Sequence variants of a minibinder against rubrerythrin

Target, rubrerythrin: MFTSRLKGIEALEMAKNIEKDGFEFYQEQADRVDDDLKKLFLKLANDEKDHYKRFEELKHDHKKKTGEEDDYVYEPEVSAYLRVLVESTIFPEKAIKSFNNLDSILNFAIQAEKDSILFYQELLKYNKGRTAEVLTRLIKEEKTHLLDLTKYKADLK

Starting binder: MERDAEEEIEELEELMDRAYERLKENILRLLREMRNSTDPEEREYYLEKALETRRNLLELLDYYAEFAIRILRRGR

Folding the sequences together gives this model.
């Protein structure tokens, strides 16, 4: 619901799910692309797996530090905005088989990286400490992913 | 006299941040309209418009990537 306030733990769960979906996409599509892109996709899959682990650690530390009853909530307007940012970031596992050519696979990969950047950049504005440090690093890594994929797409002829 | 690639990328990112904030304001306006409406069809209309505007945020990152790549290639 776009009217409910978002908890800190829920935002971390959303980030974790984004990384899980990204890992699964890159892993599954690596066998459907040429050798050069396969190497890139497998590298990106490893990065997404590491990102997933970092969000798991943040979730664990957050729960340990704040407990379930003391979890902070984002303001209603911020919560609604954050939900809009993730609304279309879910990789449709059922649509993965509809990737009929390299261009469609690349376009989805690029969109996924852009979705992660948007969500993490906005989350960073409302987080401090360890969570902000993780988000800052991940944003830099996701931007590198975006540039690598964009270069590959531009060089395709 | 020539700017280095890091300065150019920082300027690009600052420009992108300003464009981002304008698009975010538009989305927030649409979400406020949705929140204030009791008509299910009107609420869905505002949500659809917010998601449409979100696509413009994705396009903004396309411009970022294109220009950042050009900047980095010129530093060669």
């Amino acid at each position: 619901m776009f009217t409910s306030r978002l908890k800190g733990i829920e935002a971390l769960e959303m980030a974790k799910n984004i990384e899980k979906d990204g890992f699964e996409f890159y892993q599954e599509q690596a066998d459907r692309v040429d050798d050069d892109l396969k190497k890139l996709f497998l590298k990106l899959a490893n990065d997404e797996k590491d990102h997933y682990k970092r969000f798991e650690e943040l979730k664990h530390d957050h729960k340990k530090k704040t407990g379930e009853e003391d979890d902070y909530v984002y303001e209603p307007e911020v919560s609604a905005y954050l939900r809009v940012l993730v609304e279309s970031t879910i990789f449709p596992e059922k649509a993965i088989k509809s990737f009929n050519n390299l261009d469609s696979i690349l376009n989805f990969a690029i969109q996924a990286e852009k979705d992660s950047i948007l969500f993490y950049q906005e989350l960073l504005k409302y987080n401090k400490g360890r969570t902000a440090e993780v988000l800052t690093r991940l944003i830099k890594e996701e931007k590198t992913h975006l540039l690598d994929l964009t270069k590959y797409k531009a060089d395709l002829k | 006299m020539e700017r280095d690639a890091e300065e150019e990328i920082e300027e690009l990112e600052e420009l992108m941040d300003r464009a981002y904030e304008r698009l975010k304001e538009n989305i927030l306006r649409l979400l406020r309209e949705m929140r204030n409406s009791t008509d299910p069809e009107e609420r869905e209309y505002y949500l659809e418009k917010a998601l449409e505007t979100r696509r413009n945020l994705l396009e903004l990152l396309d411009y970022y990537a294109e220009f950042a790549i050009r900047i980095l290639r010129r530093g060669r």

All structures and effects on binding were computed, not measured.

(1) The starting binder, serving as the template, received Y to F at position 20, L to V at position 51, R to W at position 54 and A to W at position 68. Predicted affinity was far lower. The binder adopted a different pose, with none of the new residues steadily touching the target. Losing the hydrogen bonds of binder R54 and its salt bridge to target D115 may have contributed.

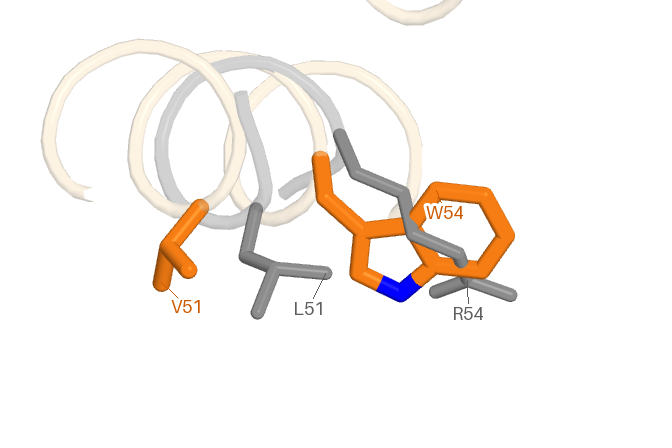
R to W at position 54 and L to V at position 51, with the old binder overlaid on the new pose; old side chains are gray, new ones orange and target residues blue, though none is near enough to appear here. Each close-up shows one of several predicted models, with close polar atoms joined by dashes; the description keeps to bonds found in a majority of the models.

(2) The changes were E to P at position 13, E to Q at position 21, L to I at position 58 and A to L at position 65. They were predicted to impair binding severely. The pose changed, and salt bridges to target K143 and K125 disappeared, as did packing by binder positions 58 and 65. Proline may have disturbed the binder's first helix.

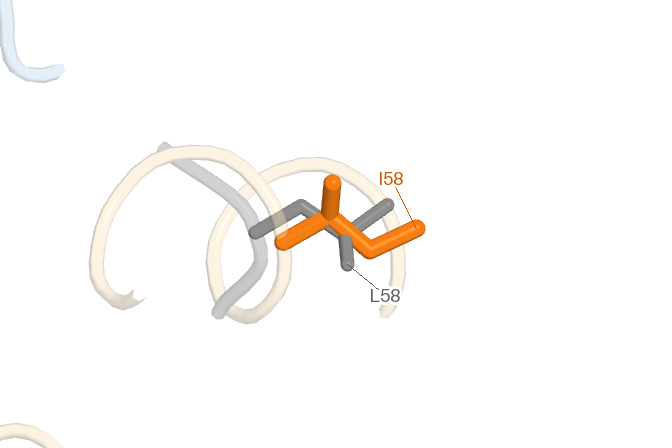
L to I at position 58, with the old binder overlaid on the new pose.

(3) This variant combined I to F at position 27, R to K at position 35 and L to F at positions 47 and 57. By the model, it was much less likely to bind. Binder F27 and F57 still met target Y81 and L118, respectively, but position 47 lost target F2, and binder L31 lost target A80 and V84. The bulkier rings perhaps hindered close packing nearby.

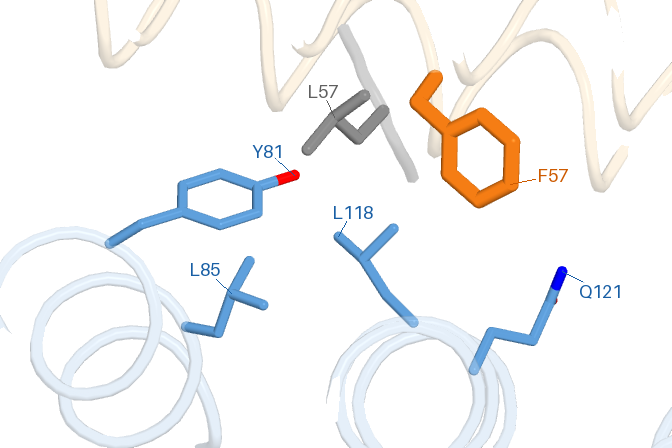
L to F at position 57, with target Y81, L85, L118 and Q121.

(4) R to K at position 32 was tried with A to E at position 50, L to E at position 58 and D to E at position 62. Predicted affinity fell sharply. Binder E62 preserved the salt bridge to target K114, but K32 did not preserve the one to target E77. Binder E58 exchanged hydrophobic packing for a hydrogen bond to target Q111, near the like-charged D115.

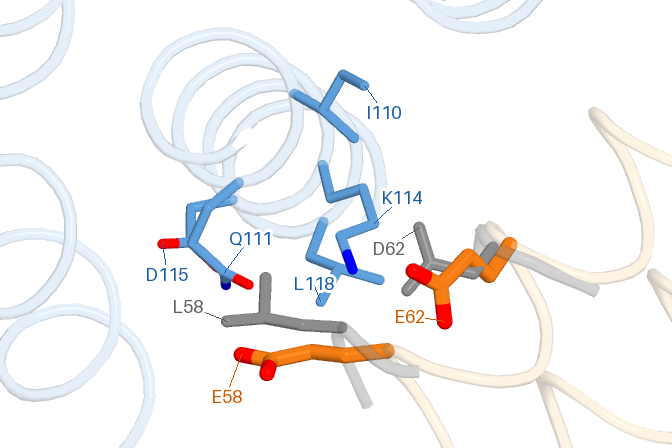
L to E at position 58 and D to E at position 62, with target Q111, K114 and D115.

(5) The template received Y to S at position 20, L to D at position 58, Y to W at position 64 and R to K at position 73. Predicted affinity was about the same. Binder S20 gave up tyrosine's contacts with target Y81, L118 and E122. Possibly in compensation, binder W64 reached target L146 and binder D58 hydrogen-bonded to target Q111. The changes were not kept.

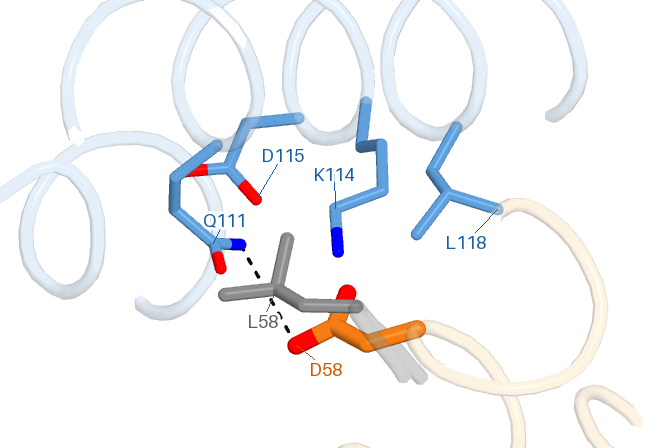
L to D at position 58, with target Q111, K114, D115 and L118.

(6) This variant carried R to N at position 54, L to D at position 58, A to I at position 65 and R to Y at position 73. Binding was predicted to be greatly impaired. The binder could not be placed reliably, so its new contacts were unknown. The replaced arginines had paired with target D115 and D155, which neutral side chains could not do through charge.

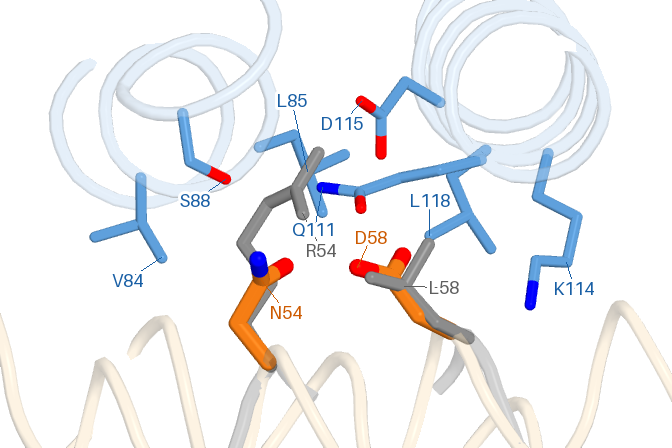
R to N at position 54 and L to D at position 58, overlaid on the template's pose, with target S88, Q111 and D115.

(7) The changes were L to K at position 51, L to Q at position 61, A to K at position 65 and R to Y at position 73. Predicted affinity was much lower. Binder K51 gained a salt bridge to target E87, but Q61 and K65 only grazed the target. Their predecessors had rested against target I117, L118 and L146, a hydrophobic patch that probably suited polar replacements poorly.

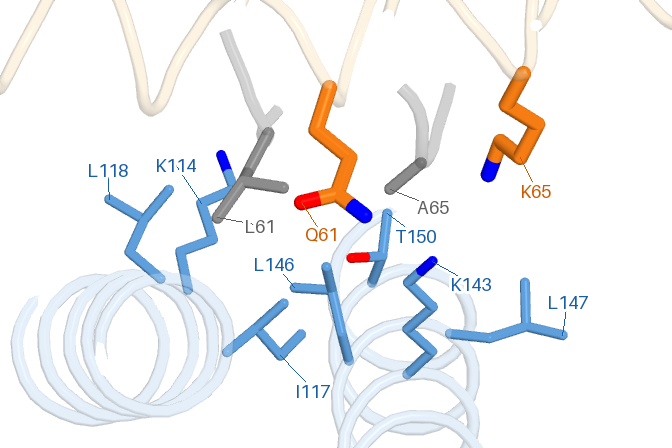
L to Q at position 61 and A to K at position 65, with target I117, L118, L146 and L147.

(8) R to L at position 32 accompanied R to K at position 35, L to F at position 57 and I to K at position 69. The model rated binding far less likely. The pose shifted, the salt bridge from binder position 32 to target E77 vanished, and position 69 lost target L147 and T150. A new salt bridge between binder K35 and target E75 apparently did not compensate.

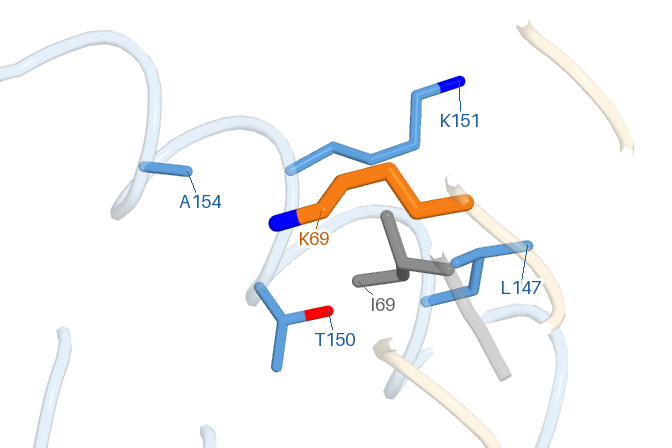
I to K at position 69, with target L147, T150 and K151.

(9) The template received E to A at position 13, I to V at position 27 and L to I at position 28. Predicted affinity dropped steeply. No reliable pose emerged to explain why. Binder E13 had paired with target K143, while binder I27 and L28 had both leaned on target Y81, where side-chain shape may have mattered.

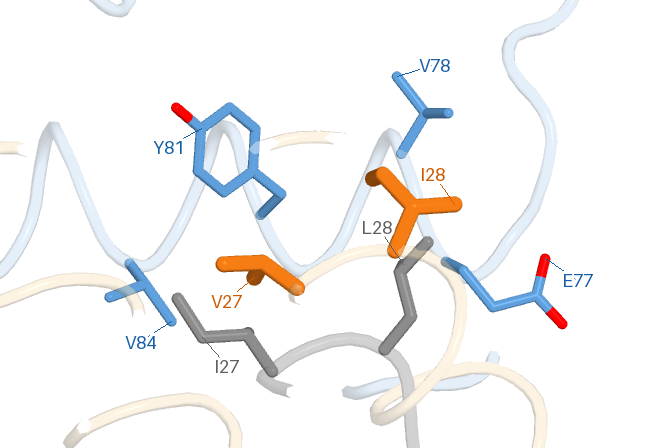
L to I at position 28 and I to V at position 27, with target E77, V78, Y81 and V84.

(10) This variant combined K to R at position 24, R to Y at position 35 and L to D at position 58. It was predicted to improve binding. Binder R24 kept the bonds to target E122 and Y126 and lay against K125, while binder Y35 packed against target P76, which arginine had only brushed. Binder D58 hydrogen-bonded to target Q111 despite the nearby D115. These gains seemingly outweighed the lost hydrogen bonds of binder Y20, although no single change could be credited. The variant became the template.

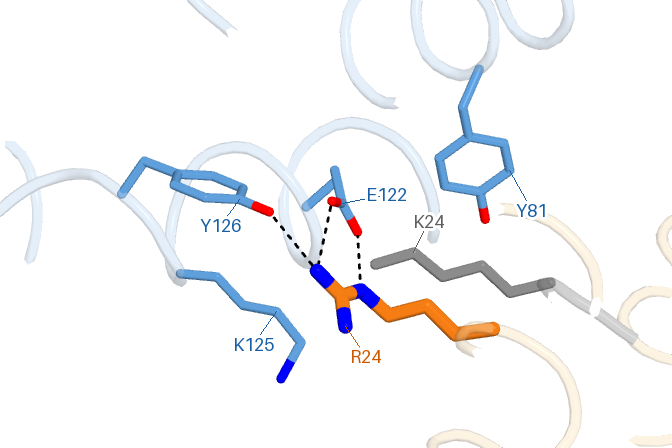
K to R at position 24, with target Y81, E122, K125 and Y126.

(11) The changes were Y to F at position 20, E to L at position 21 and D to N at position 58. Predicted affinity hardly moved. Packing by binder position 20, the salt bridge to target K125 and the hydrogen bond to target Q111 were all lost, suggesting that none was essential. The template was retained.

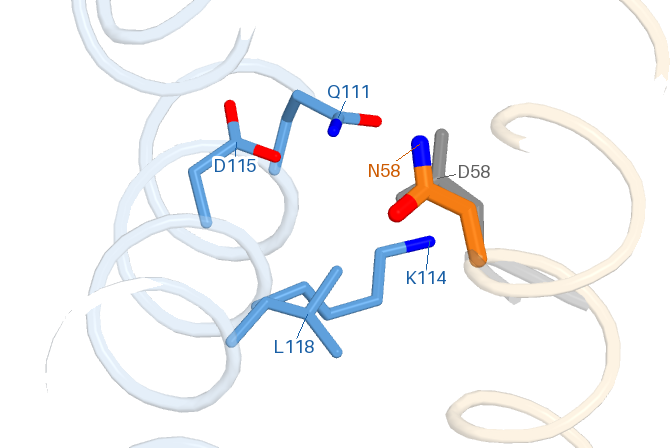
D to N at position 58, with target Q111, K114, D115 and L118.

(12) Y to D at position 20 was tried with R to D at position 24 and R to N at position 54. Together they were predicted to impair binding strongly. Binder D24 paired with target K125 but faced the like charge of E122, while binder N54 traded target D115 and S88 for Y81. Removing the positive partners of two acidic target residues was a plausible cause.

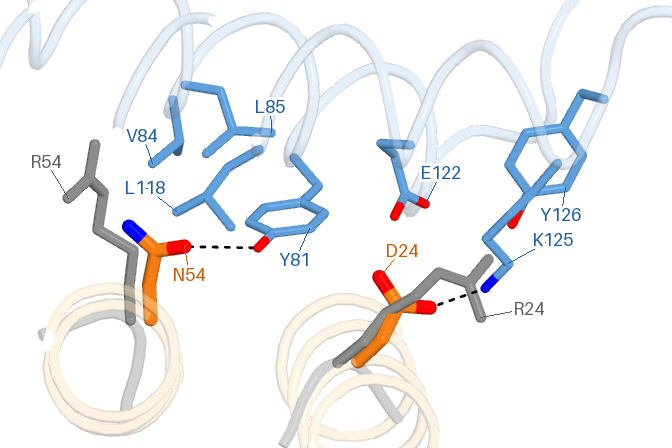
R to D at position 24 and R to N at position 54, with target Y81, E122 and K125.

(13) This variant carried Y to V at position 35, A to R at position 65, I to L at position 69 and L to E at position 72. Predicted affinity was lower. Binder V35 still contacted target P76. Binder R65 kept alanine's packing and hydrogen-bonded to target T150, but approached the positive K153, perhaps unfavorably. Binder L69 no longer reached target T150.

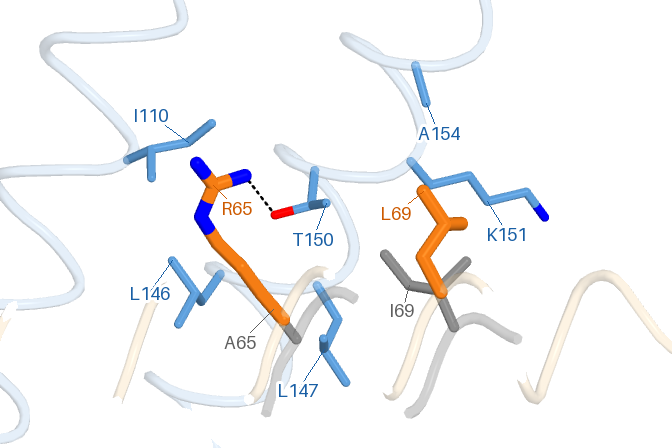
A to R at position 65 and I to L at position 69, with target I110, L146, T150 and K151.

(14) The template received L to R at position 51, R to K at positions 54 and 73, and L to Q at position 57. Predicted affinity was higher. Binder R51 formed a salt bridge to target E87, and binder K54 kept the one to target D115 while settling against V84 and L85. Binder Q57 added a hydrogen bond to target Y81 without losing L118. Together these probably outweighed the lost salt bridge from position 73 to target D155. All four changes entered the template.

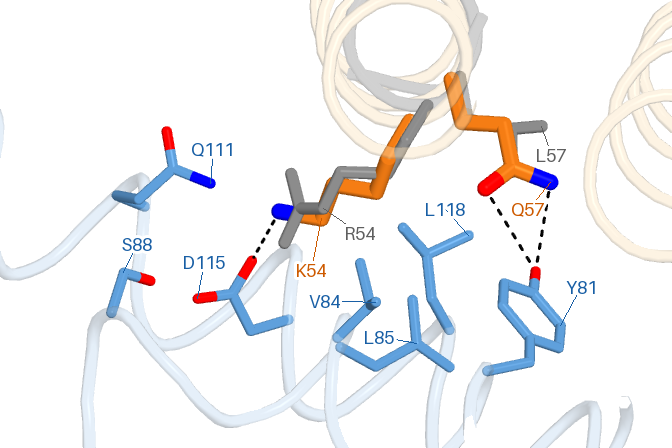
R to K at position 54 and L to Q at position 57, with target Y81, V84, L85, D115 and L118.

(15) The changes were P to R at position 40, Y to W at position 64 and A to V at position 68. By the model, binding was about as likely as before. Binder W64 spread from target K143 onto L146 and L147, but binder E13 lost its salt bridge to target K143. Binder V68 kept alanine's contact, and R40 made none. The template stayed as it was.

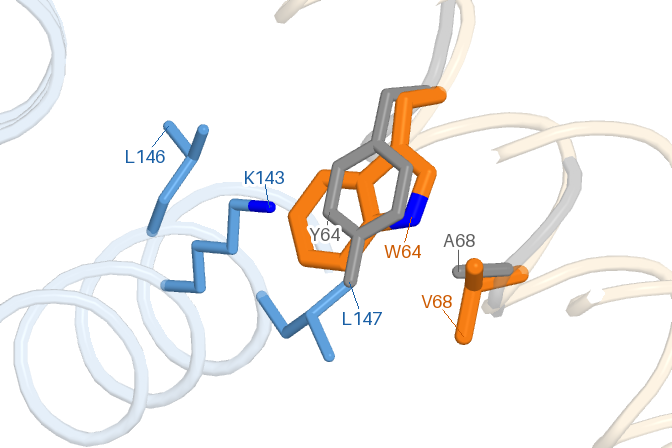
Y to W at position 64 and A to V at position 68, with target K143, L146 and L147.

(16) R to K at position 24 accompanied L to A at position 28, D to N at position 58 and L to V at position 61. A large fall in affinity was predicted. Binder A28 no longer reached target V78 or Y81, and binder V61 left target I117 and L118 for I110 and Q111. Shortening the leucines seemed the likelier cause, since binder K24 and N58 had been tolerated earlier.

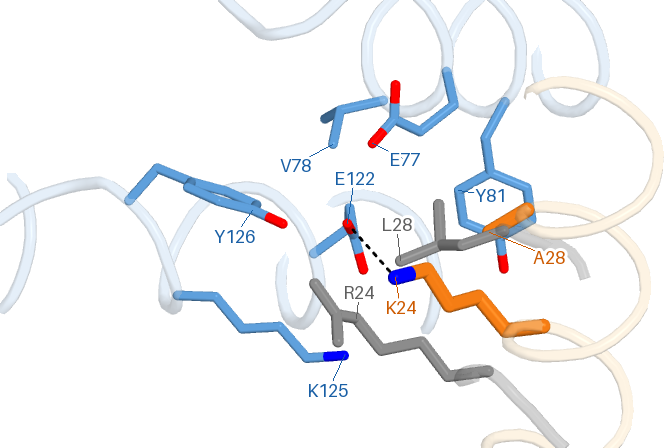
R to K at position 24 and L to A at position 28, with target E77, V78, Y81 and E122.

(17) This variant combined M to R at position 34, Y to W at position 64 and F to E at position 67. Predicted binding was essentially unchanged. Binder W64 again added target L146 and L147, while binder A68 lost the latter, so the packing may simply have been redistributed. Positions 34 and 67 made little or no target contact before or after. Nothing was carried forward.

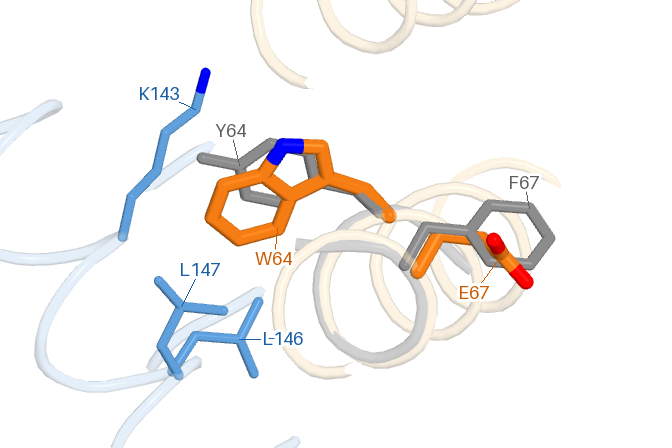
Y to W at position 64 and F to E at position 67, with target K143, L146 and L147.

(18) The template received E to Q at position 8, I to A at position 27 and I to V at position 69. Predicted affinity remained similar. Although smaller, binder A27 still touched target Y81 and binder V69 met target L147, T150 and K151, which may explain the tolerance. Binder Q8 lay outside the interface. These changes were not adopted.

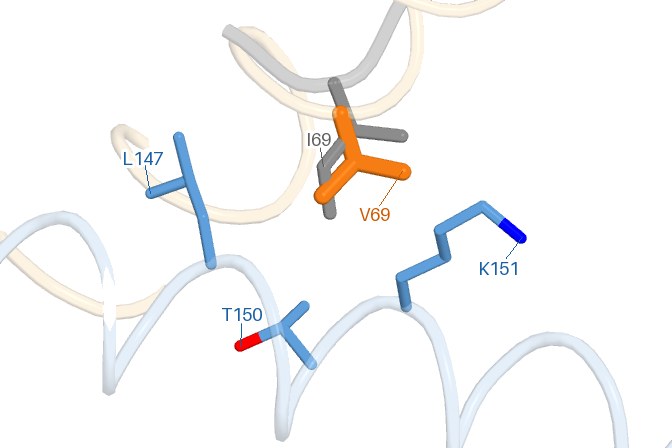
I to V at position 69, with target L147, T150 and K151.

(19) The changes were Y to K at position 20, R to Y at position 32, L to V at position 61 and A to D at position 65. The variant was far less likely to bind, by the model. Binder Y32 could not form a salt bridge with target E77, and binder V61 lost target I117 and L118. Binder D65 left target L146 and T150 to pair with K114, apparently a poor substitute for the lost packing.

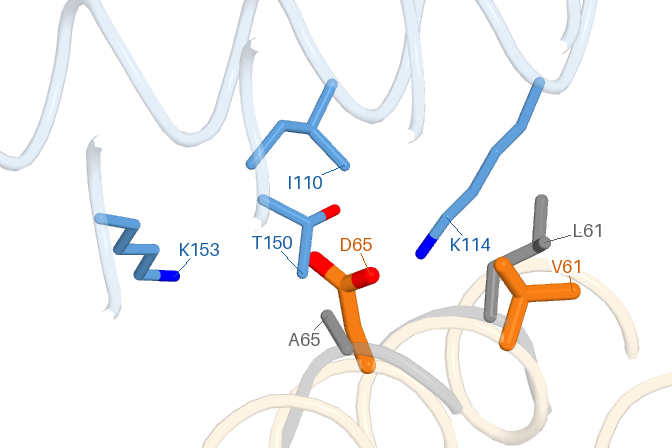
A to D at position 65 and L to V at position 61, with the old binder overlaid on the new pose beside target I110, K114, T150 and K153.

The best design by prediction was variant 14, which included the changes of variant 10: MERDAEEEIEELEELMDRAYERLRENILRLLREMYNSTDPEEREYYLEKARETKRNQDELLDYYAEFAIRILKRGR

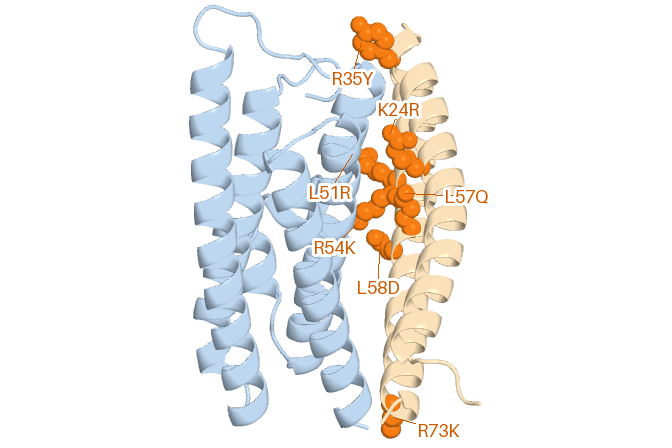
The final complex, with the target pale blue, the binder pale orange and side chains that differ from the start as orange spheres.

Because changes were always made in groups, the preferences of individual positions remained inferences. The predictions favored leucine at binder position 28, against target E77, V78 and Y81, and at position 61, against target K114, I117 and L118, with a small alanine at position 65 facing target L146 and T150. Around this packing they favored positive binder residues opposite the target's acids: R24 at E122, R32 at E77, R51 at E87, and K or R at position 54 opposite D115. The best design also placed binder Y35 on target P76, with binder Q57 and D58 hydrogen-bonding to target Y81 and Q111, respectively.

Binder positions 20, 21, 27 and 69 tolerated some substitutions, and tryptophan at position 64 added contacts without evident predicted benefit. The predictions argued against combinations that replaced binder L28, L61 or R32, removed the positive charge at position 54, enlarged or charged position 65, or introduced phenylalanine at position 57 or proline within the first helix.